# Design review: a 74-residue minibinder against a DUF2961 domain-containing protein

The target is a DUF2961 domain-containing protein, and the sequence used may be one domain of it.

Target sequence: MQSMLGALPFQNGVVTRMINAENPTGEKGGGAKEIPNPDDPNLPHSFAAKDLGKGWKVRPFIDLDTGETKTLAAIEGPGCINHFWITTSAKQWRTLVIRIYWDGEESPSVEAPLGDFFAMGFDSHPHTVNSMPVVVAPQKGCNSYWQMPFRKHARITLSNDGTEKVGIIAYKLLYKLHEVPADAAYFHAQWRRSLSTRDHPEHTILDGVKGGGAYVGTYLAWTAHSQGWWGEGEVKFFLDGDDEYPTICDNGTEDYFGGAWGFHKSEKEPFEQVFNTPFVGMPLAHTGGTDGPRYFGLYRWHVLDSIGFAENLKVTVQTLGWWPDRTYQPLTDDVASTAFWYQSEPHTPFPELPPLVERWQR

The starting design was a small protein with four strands and one helix.

Starting design: LELDEDDITELSDDWIILAIIPIDEDDEDDDDEDREEIIEFMREVLEERGDDPDDYLLRIARYNGYRQLIAVRR

In silico complex, binder last:
């Protein structure tokens, strides 16, 4: 088995392509062909290139009108997407929905608000993410390194469900064209959000998965409306016919995300300390002021420790904290998550994405 | 601050959106100046419903050009 670095000498003959606004098809020799025309309404920002000409930077981004869906990429397979970079001028990223369709399927295998796909679910509080599969640079330069194989076709779309036009969407998708091994699975991501209650202190991270695959990550956007500690609830994986009792039951929300002792800086400074690592992190811990909710963004990537399943999968987290008498407190909190997994196609269609008013950060 | 009782949205016994208020960009600095009036409004709305305001945590969330006044059962 070669390391990632050890594989680099053996790339000869691999066909590499990239799609962006400067080469929308990714075709060989298709880049930088626009000619500046400041009067053309279809070439926004071409004024900046008026003195440079063909072969220069003329069309570095696209726009996206209210209610519009644009295809970011349509790629004939077989191949694999290796890198997806995007940033936008949108004021609220939960209005933007990314979808990915493998091999001509009509049901998306990836469906999430754009920020939540990149561990940036609280986009009004931008922060970095420094992890193996997901990297967010300052001011929301978002990067995915998830490997996304496809055999026939890949289609990637972005929808604007908001009430304002997005004037700048800059993006790129780097991919390779090659045969895909028969045992390679397809990349999937699903977003869910719920308001937990005292009678049902639980959030479903993933449900309805049928078939075999591997769970590879959780992003959790936790809005604590409750006071006090929020991280006592266990993350549970119900595998392959599990019903009442999970095969995998973590120790707590904090523990699942690899933290300890409240994520506190120290015993003497008992307040949440943000951190980023290749596999686990809490890149956001934001107080909402006196009467505002608190916001916590967390990720765990099962890169070295993927969770295999053969028949079905359900993933949940309990929303628990502490009462003053040291009993567990069922919490009334607002939890959103993005689940990341690989499985064969076809997949069970996802639940409908909530309407925009139910996606807002609360 | 003027709020309409018809703006109340009940999500469950534990979650009440008492109002959703657009924010003008000029108002971004003044949450503290309005805070006590808003809290008192939220308490009065709960009392009119027959609820005890002390059973709730009162939250003022800001996002997407809106201010949401939220009561969350303790």
């Amino acid at each position: 088995m070669q390391s990632m670095l050890g594989a680099l000498p053996f790339q000869n003959g691999v066909v590499t392509r990239m799609i962006n606004a400067e080469n929308p098809t990714g075709e060989k020799g298709g880049g930088a062909k626009e000619i500046p025309n400041p009067d053309d309404p279809n070439l926004p920002h071409s004024f900046a290139a008026k003195d440079l000409g063909k072969g220069w930077k003329v069309r570095p981004f696209i726009d996206l009108d209210t209610g519009e869906t644009k295809t970011l990429a349509a790629i004939e397979g077989p191949g694999c997407i290796n890198h997806f970079w995007i940033t936008t001028s949108a004021k609220q990223w939960r209005t933007l929905v990314i979808r990915i369709y493998w091999d001509g399927e009509e049901s998306p295998s990836v469906e999430a608000p754009l920020g939540d796909f990149f561990a940036m679910g609280f986009d009004s509080h931008p922060h970095t993410v420094n992890s193996m599969p997901v990297v967010v640079a300052p001011q929301k330069g978002c990067n995915s390194y998830w490997q996304m194989p496809f055999r026939k076709h890949a289609r990637i779309t972005l929808s604007n469900d908001g009430t304002e036009k997005v004037g700048i969407i800059a993006y790129k998708l780097l991919y390779k064209l090659h045969e895909v091994p028969a045992d390679a699975a397809y990349f999937h991501a699903q977003w869910r959000r719920s308001l937990s209650t005292r009678d049902h202190p639980e959030h479903t991270i993933l449900d309805g998965v049928k078939g075999g695959g591997a769970y590879v990550g959780t992003y959790l956007a936790w809005t604590a409306h409750s006071q006090g500690w929020w991280g006592e609830g266990e993350v549970k994986f119900f595998l392959d016919g599990d019903d009442e009792y999970p095969t995998i039951c973590d120790n707590g929300t904090e523990d699942y995300f690899g933290g300890a002792w409240g994520f506190h800086k120290s015993e003497k400074e008992p307040f949440e300390q943000v951190f980023n690592t290749p596999f686990v992190g809490m890149p956001l811990a934001h107080t909402g002021g006196t009467d505002g909710p608190r916001y916590f963004g967390l990720y765990r990537w099962h890169v070295l420790d993927s969770i295999g399943f053969a028949e079905n999968l359900k993933v949940t987290v309990q929303t628990l904290g502490w009462w003053p008498d040291r009993t567990y407190q069922p919490l009334t909190d607002d939890v959103a998550s993005t689940a990341f997994w690989y499985q064969s196609e076809p997949h069970t269609p996802f639940p409908e994405l909530p309407p925009l008013v139910e996606r807002w950060q609360r | 601050l003027e709020l309409d009782e018809d703006d109340i949205t009940e999500l469950s016994d534990d979650w009440i959106i008492l109002a959703i208020i657009p924010i003008d960009e000029d108002d971004e600095d003044d949450d503290d100046e309005d805070r006590e009036e808003i809290i008192e409004f939220m308490r009065e709305v709960l009392e009119e419903r027959g609820d005890d305001p002390d059973d709730y945590l009162l939250r003022i969330a800001r996002y997407n050009g809106y201010r949401q006044l939220i009561a969350v059962r303790r």

Structures and outcomes alike were computed, not measured: they are what a structure prediction model leads one to expect, and real binding may differ.

In the predicted complex, the binder's strands lay against target loops. Its Trp15 and Val72 sat near the target's His225 and Thr332, while binder Leu11 met target Leu195. On strand 3, binder Ala61 touched target Pro293 and Arg362, and binder Tyr63 lay among target Gln92, Trp360 and Gln361. From the helix, binder Arg35 formed a salt bridge with target Asp291.

## Design 1: I70L

This change on strand 4 is expected to leave affinity about where it was, so the starting design remained the best design so far. Binder Ile70 packed against target Arg362, and Leu70 did the same. Contact between binder Tyr66 and target Trp360 disappeared. The two side chains are similar in size and both greasy, which probably explains the small effect.

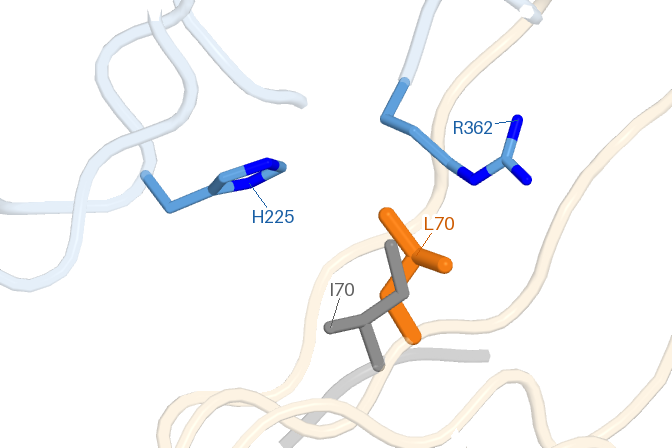
Close-up of I70L beside target His225 and Arg362, with the old side chain gray, the new one orange and the target's residues blue. In every panel, a dashed line is a polar contact in that particular model; the discussion ignores those that don't recur across predictions.

## Design 2: I39T and A61I

Together, these changes left computed binding essentially level, and neither was carried forward. Binder residue 39, on the helix, had no steady target contact before or after. On strand 3, Ile61 kept the contacts Ala61 had made with target Pro293 and Arg362. The larger greasy side chain apparently added bulk without a new kind of interaction.

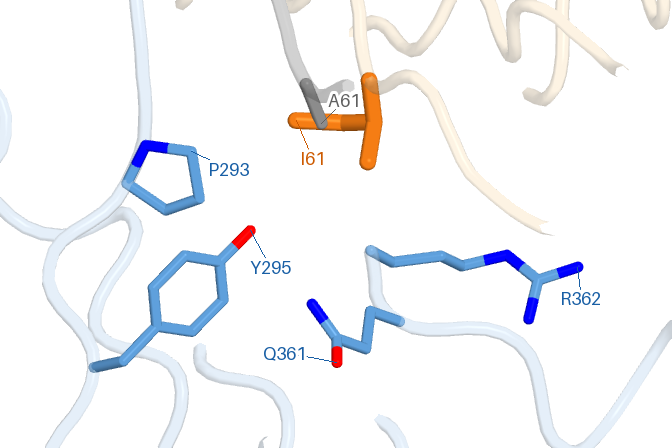
Close-up of A61I near target Pro293, Tyr295, Gln361 and Arg362.

## Design 3: L57F

Swapping this strand 3 leucine for phenylalanine is expected to make no real difference to affinity; the starting design still led. Both side chains packed on target Ser226 and Gln227, though binder Tyr66 again lost target Trp360. The aromatic ring seems to have offered this mostly polar patch nothing that leucine lacked.

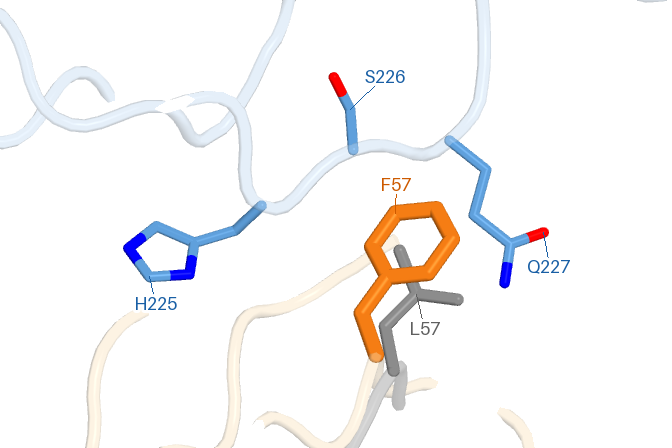
Close-up of L57F near target His225, Ser226 and Gln227.

## Design 4: D29E and L57I

With both changes in place, computed binding went up, and the pair was carried forward as the best design so far. Helix residue 29 had no steady target contact as either acid. At position 57, isoleucine only grazed target His225 and Ser226, where leucine had packed on Ser226 and Gln227. Elsewhere, binder Ile17 reached target Arg362, Arg59 reached Pro293 and Tyr63 reached Asp123, while Asp14 lost its hydrogen bond to the backbone of Arg198. The contacts do not show which change helped.

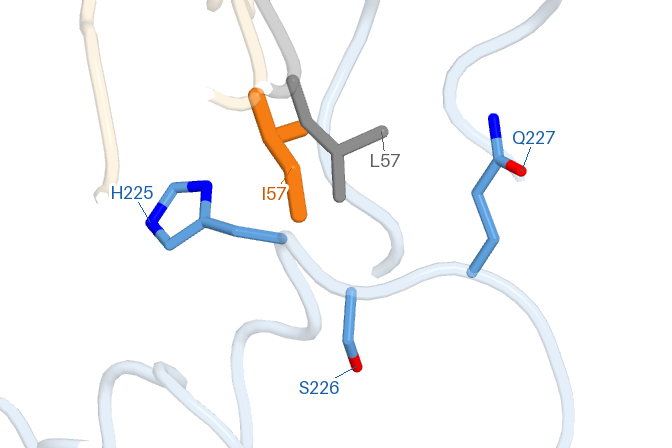
Close-up of L57I near target His225, Ser226 and Gln227.

## Design 5: I60Y

This strand 3 change is expected to reduce affinity, and it was dropped. Binder Ile60 had packed on target Asp291, with a hydrogen bond between the two backbones. The tyrosine version gave no reliable placement, so its contacts cannot be read. A bulky aromatic ring may simply have been too large here.

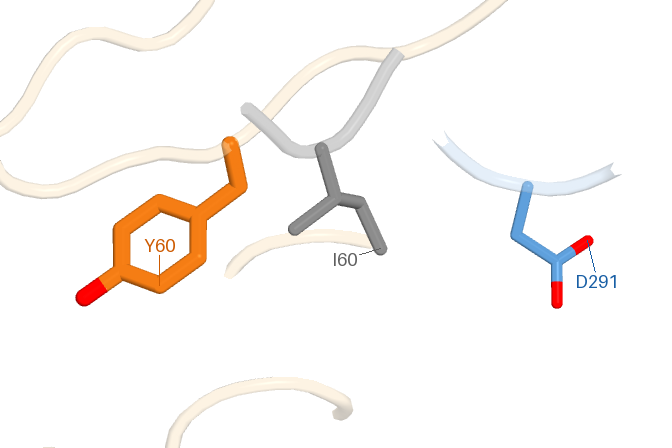
Close-up of I60Y near target Asp291.

## Design 6: W15L

For this change on strand 2, computed binding stayed about the same, and the tryptophan was kept. Trp15 had packed on target Leu195, His225, Asp333 and Asp334; Leu15 held only Leu195. Binder Leu11 picked up target Arg362 and binder Asp14 regained its bond to the backbone of Arg198, but binder Gln68 lost its hydrogen bond to Arg362. Leucine is smaller but still greasy, which may be why the loss of contacts cost little.

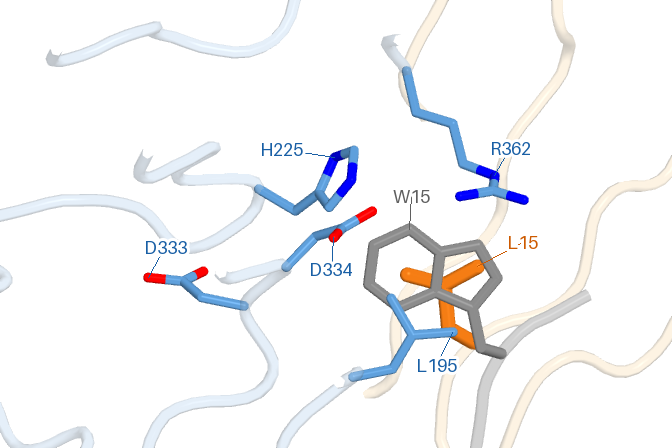
Close-up of W15L near target Leu195, His225, Asp333, Asp334 and Arg362.

## Design 7: T9I

Here too, affinity is expected to be nearly unchanged, and the best design so far stood. Binder Thr9, on strand 1, had no steady target contact; Ile9 came only lightly against target Val357. Binder Tyr63 lost its packing on target Asp123. So slight a greasy contact probably had little to give.

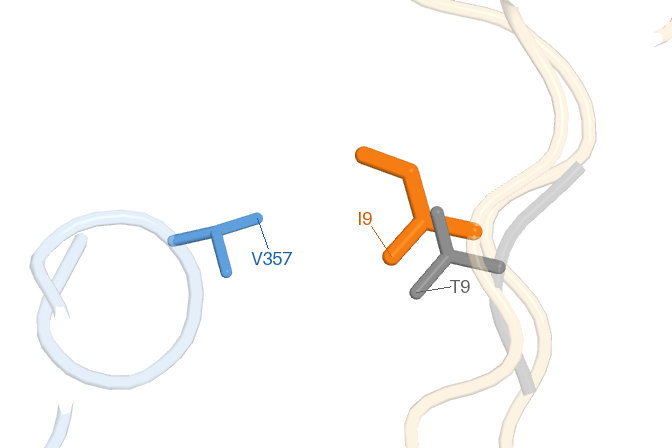
Close-up of T9I near target Val357.

## Design 8: R35F and Y63H

Making these two changes together lowered computed binding, and both were set aside. From the helix, binder Arg35 had paired its positive charge with target Asp291. On strand 3, Tyr63 had packed on target Gln92, Asp123, Ser124 and Gln361 and hydrogen-bonded to Asp123. Neither replacement settled into a trustworthy position. Losing the charge pair is a likely part of the cost, but the two effects cannot be separated.

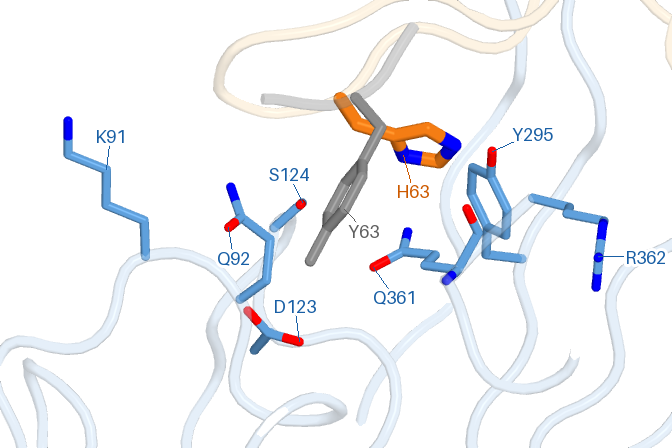
Close-up of Y63H near target Gln92, Asp123, Ser124 and Gln361.

## Design 9: R73Y

This strand 4 change is expected to weaken binding, so Arg73 stayed. Its backbone had hydrogen-bonded to target Thr332, a contact that does not depend directly on the side chain. The model gave no dependable position for Tyr73, and the contacts do not explain the drop.

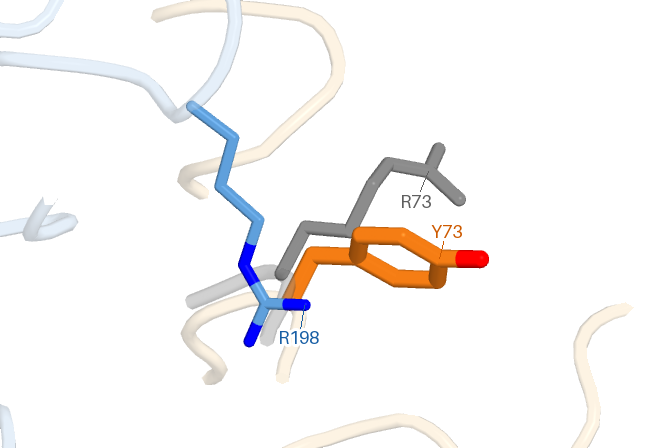
Close-up of R73Y near target Arg198.

## Design 10: W15R

Computed binding fell with arginine at this strand 2 position, and the change was not kept. Trp15 had packed on target Leu195 and His225 as well as Asp333 and Asp334. Arg15 could not be placed with confidence. Despite the nearby acids, a charged side chain probably suits the greasy part of this pocket poorly, whereas uncharged Leu15 had been tolerated.

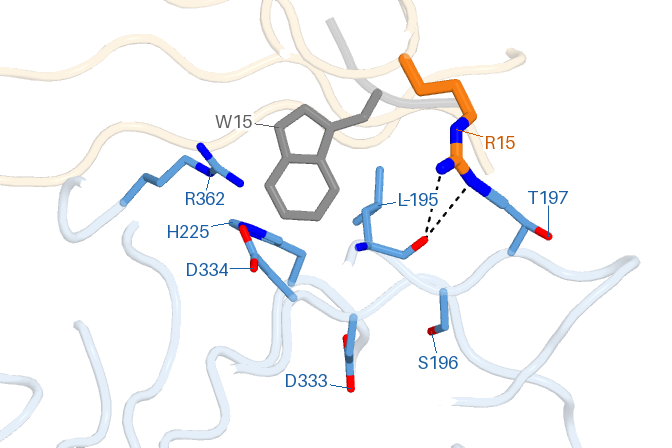
Close-up of W15R near target Leu195, His225, Asp333 and Asp334.

## Design 11: R59H

On strand 3, this change is expected to reduce affinity, and the arginine was retained. Arg59 had hydrogen-bonded to the backbone of target His225 and packed on His225 and Pro293. The placement of His59 was too uncertain to interpret. Histidine is shorter than arginine, so it may not have reached the same partners.

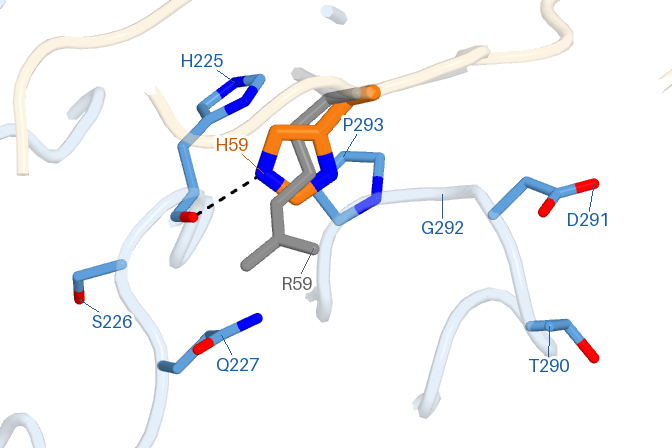
Close-up of R59H near target His225, Ser226 and Pro293.

## Design 12: W15I and V72N

The two changes, on strands 2 and 4, together brought computed binding down, and neither went forward. Trp15 had covered target Leu195, His225, Asp333 and Asp334, and Val72 had packed on His225 and Thr332. Neither new side chain had a clear position. Placing polar asparagine where valine had packed may have hurt, but the share of each change is unknown.

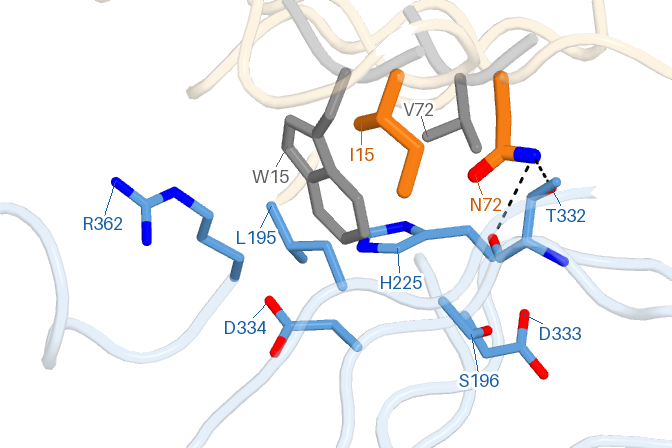
Close-up of W15I and V72N near target Leu195, His225, Thr332 and Asp333.

## Design 13: A61S

This single change on strand 3 is expected to enhance affinity, and it became part of the best design so far. Ala61 had packed on target Pro293. Ser61 kept that contact and added hydrogen bonds to Tyr295 and to the backbone of Arg362. A small polar side chain seems to suit this spot, where the larger, greasy isoleucine had brought no gain in its pair.

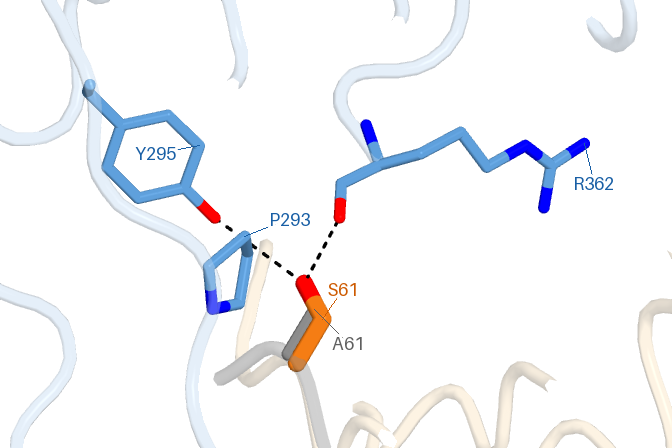
Close-up of A61S near target Pro293, Tyr295 and Arg362.

## Design 14: S12N

Asparagine at this strand 1 position raised computed binding by a large margin, and the change was carried forward. Ser12 had made only marginal contact with target Thr197. Asn12 instead hydrogen-bonded to the backbone of target Leu195. Its longer polar side chain probably made that bond possible.

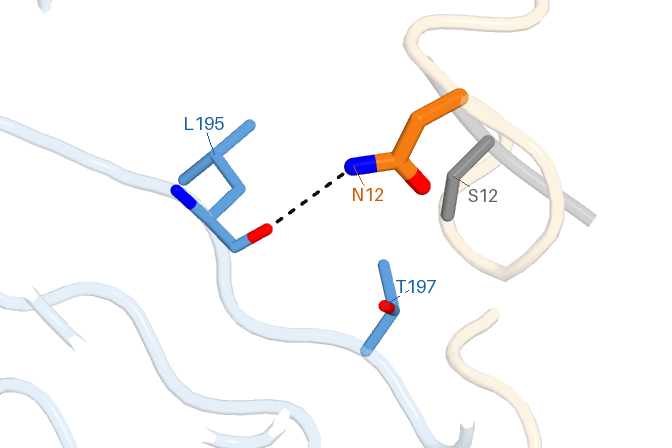
Close-up of S12N near target Leu195 and Thr197.

## Design 15: L11I and R73E

In combination, these changes are expected to reduce affinity, and they were discarded. On strand 1, Ile11 lost the packing Leu11 had made on target Leu195. On strand 4, Glu73 removed a positive charge close to target Arg198 and kept the backbone bond to Thr332. Binder Asn12 and Asp14 also lost their hydrogen bonds to the backbones of Leu195 and Arg198. Charge alone would have favored glutamate, so the drop probably arose elsewhere, though the pair leaves this open.

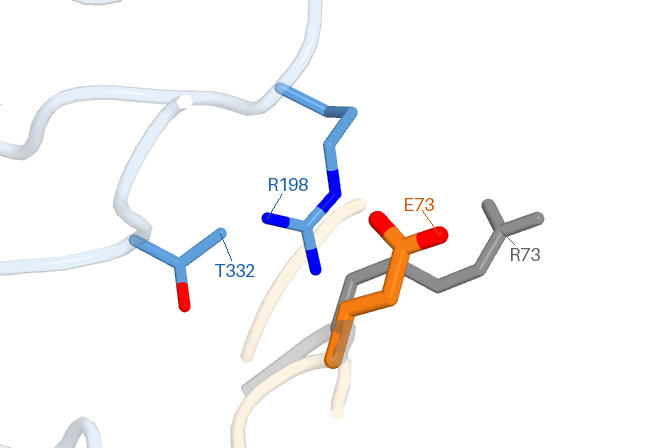
Close-up of R73E near target Arg198 and Thr332.

## Design 16: S61N and N64D

Computed binding dropped sharply with these two changes, and Ser61 and Asn64 were kept. Asn61 still packed on target Pro293 but lost the hydrogen bond Ser61 had made to the backbone of Arg362. In the neighboring loop, Asp64 kept the contact with target Gln92. Binder Arg59 also lost its bond to the backbone of Ser226. Asparagine's greater size may have been a poor fit at 61, but the added negative charge at 64 cannot be ruled out.

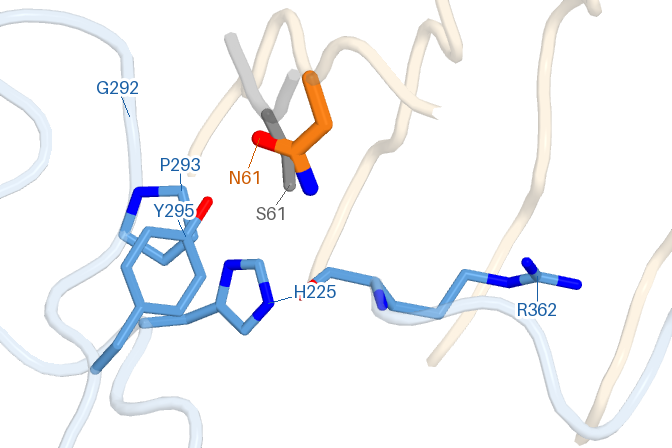
Close-up of S61N near target Pro293, Tyr295 and Arg362.

## Design 17: V45A and I60Q

Together, these changes are expected to enhance affinity, and both were adopted. Helix residue 45 had no steady target contact either way. On strand 3, Gln60 gave up Ile60's packing on target Asp291 but preserved the bond between backbones. Binder Asp32 gained a hydrogen bond to target Thr290, Arg62 one to the backbone of Gly288, and Leu11 packing on Arg362. Glutamine may suit this polar edge better than isoleucine, though the pair does not prove it.

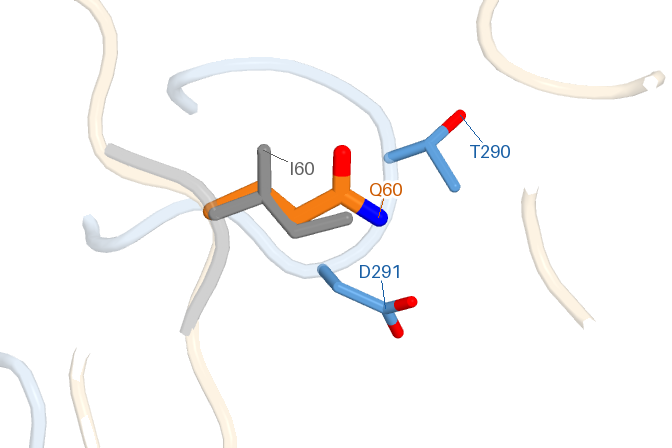
Close-up of I60Q near target Thr290 and Asp291.

## The best design overall

The last design was the best overall, with computed binding far above the start. It carried S12N, D29E, V45A, L57I, I60Q and A61S.

Final design: LELDEDDITELNDDWIILAIIPIDEDDEEDDDEDREEIIEFMREALEERGDDPDDYILRQSRYNGYRQLIAVRR

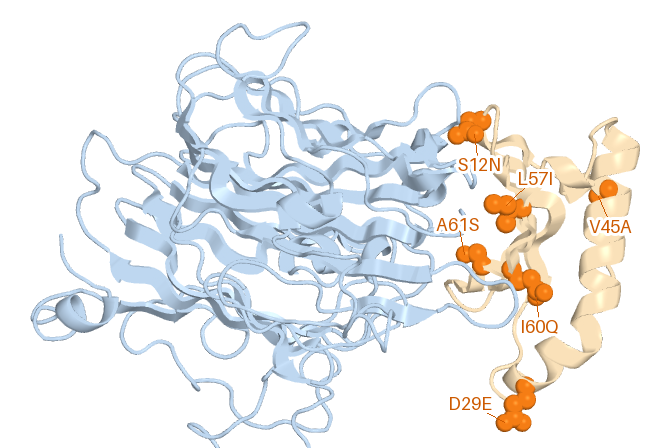
The whole final complex, with the target pale blue, the binder pale orange and the side chains that differ from the start shown as orange spheres.

## What this target wants from a binder

The predictions favor polar side chains of the right size beside the target's exposed backbone. The clearest cases are asparagine at 12, facing Leu195, and serine at 61, facing Arg362; each helped on its own. Isoleucine at 61 brought no gain and asparagine there accompanied a large loss, though both were tested in pairs.

Position 15 favors an uncharged, greasy side chain: tryptophan and leucine were predicted to be about equal, while arginine was worse. Isoleucine remains unclear because it was tested with V72N. Position 70 accepts either isoleucine or leucine against Arg362.

Arginine is the safer choice at 59, where histidine lowered computed binding, and at 73, where tyrosine did. Arg35, opposite Asp291, and Tyr63 are also worth keeping, although they were only changed together. At 60, avoid tyrosine; glutamine looks promising, but its gain came alongside V45A. Leucine at 57 can become phenylalanine without predicted benefit, and isoleucine there improved matters only together with D29E.

Above all, avoid trading a well-placed small or polar group for bulk, and do not assume that a nearby opposite charge will rescue a charged side chain in a greasy pocket.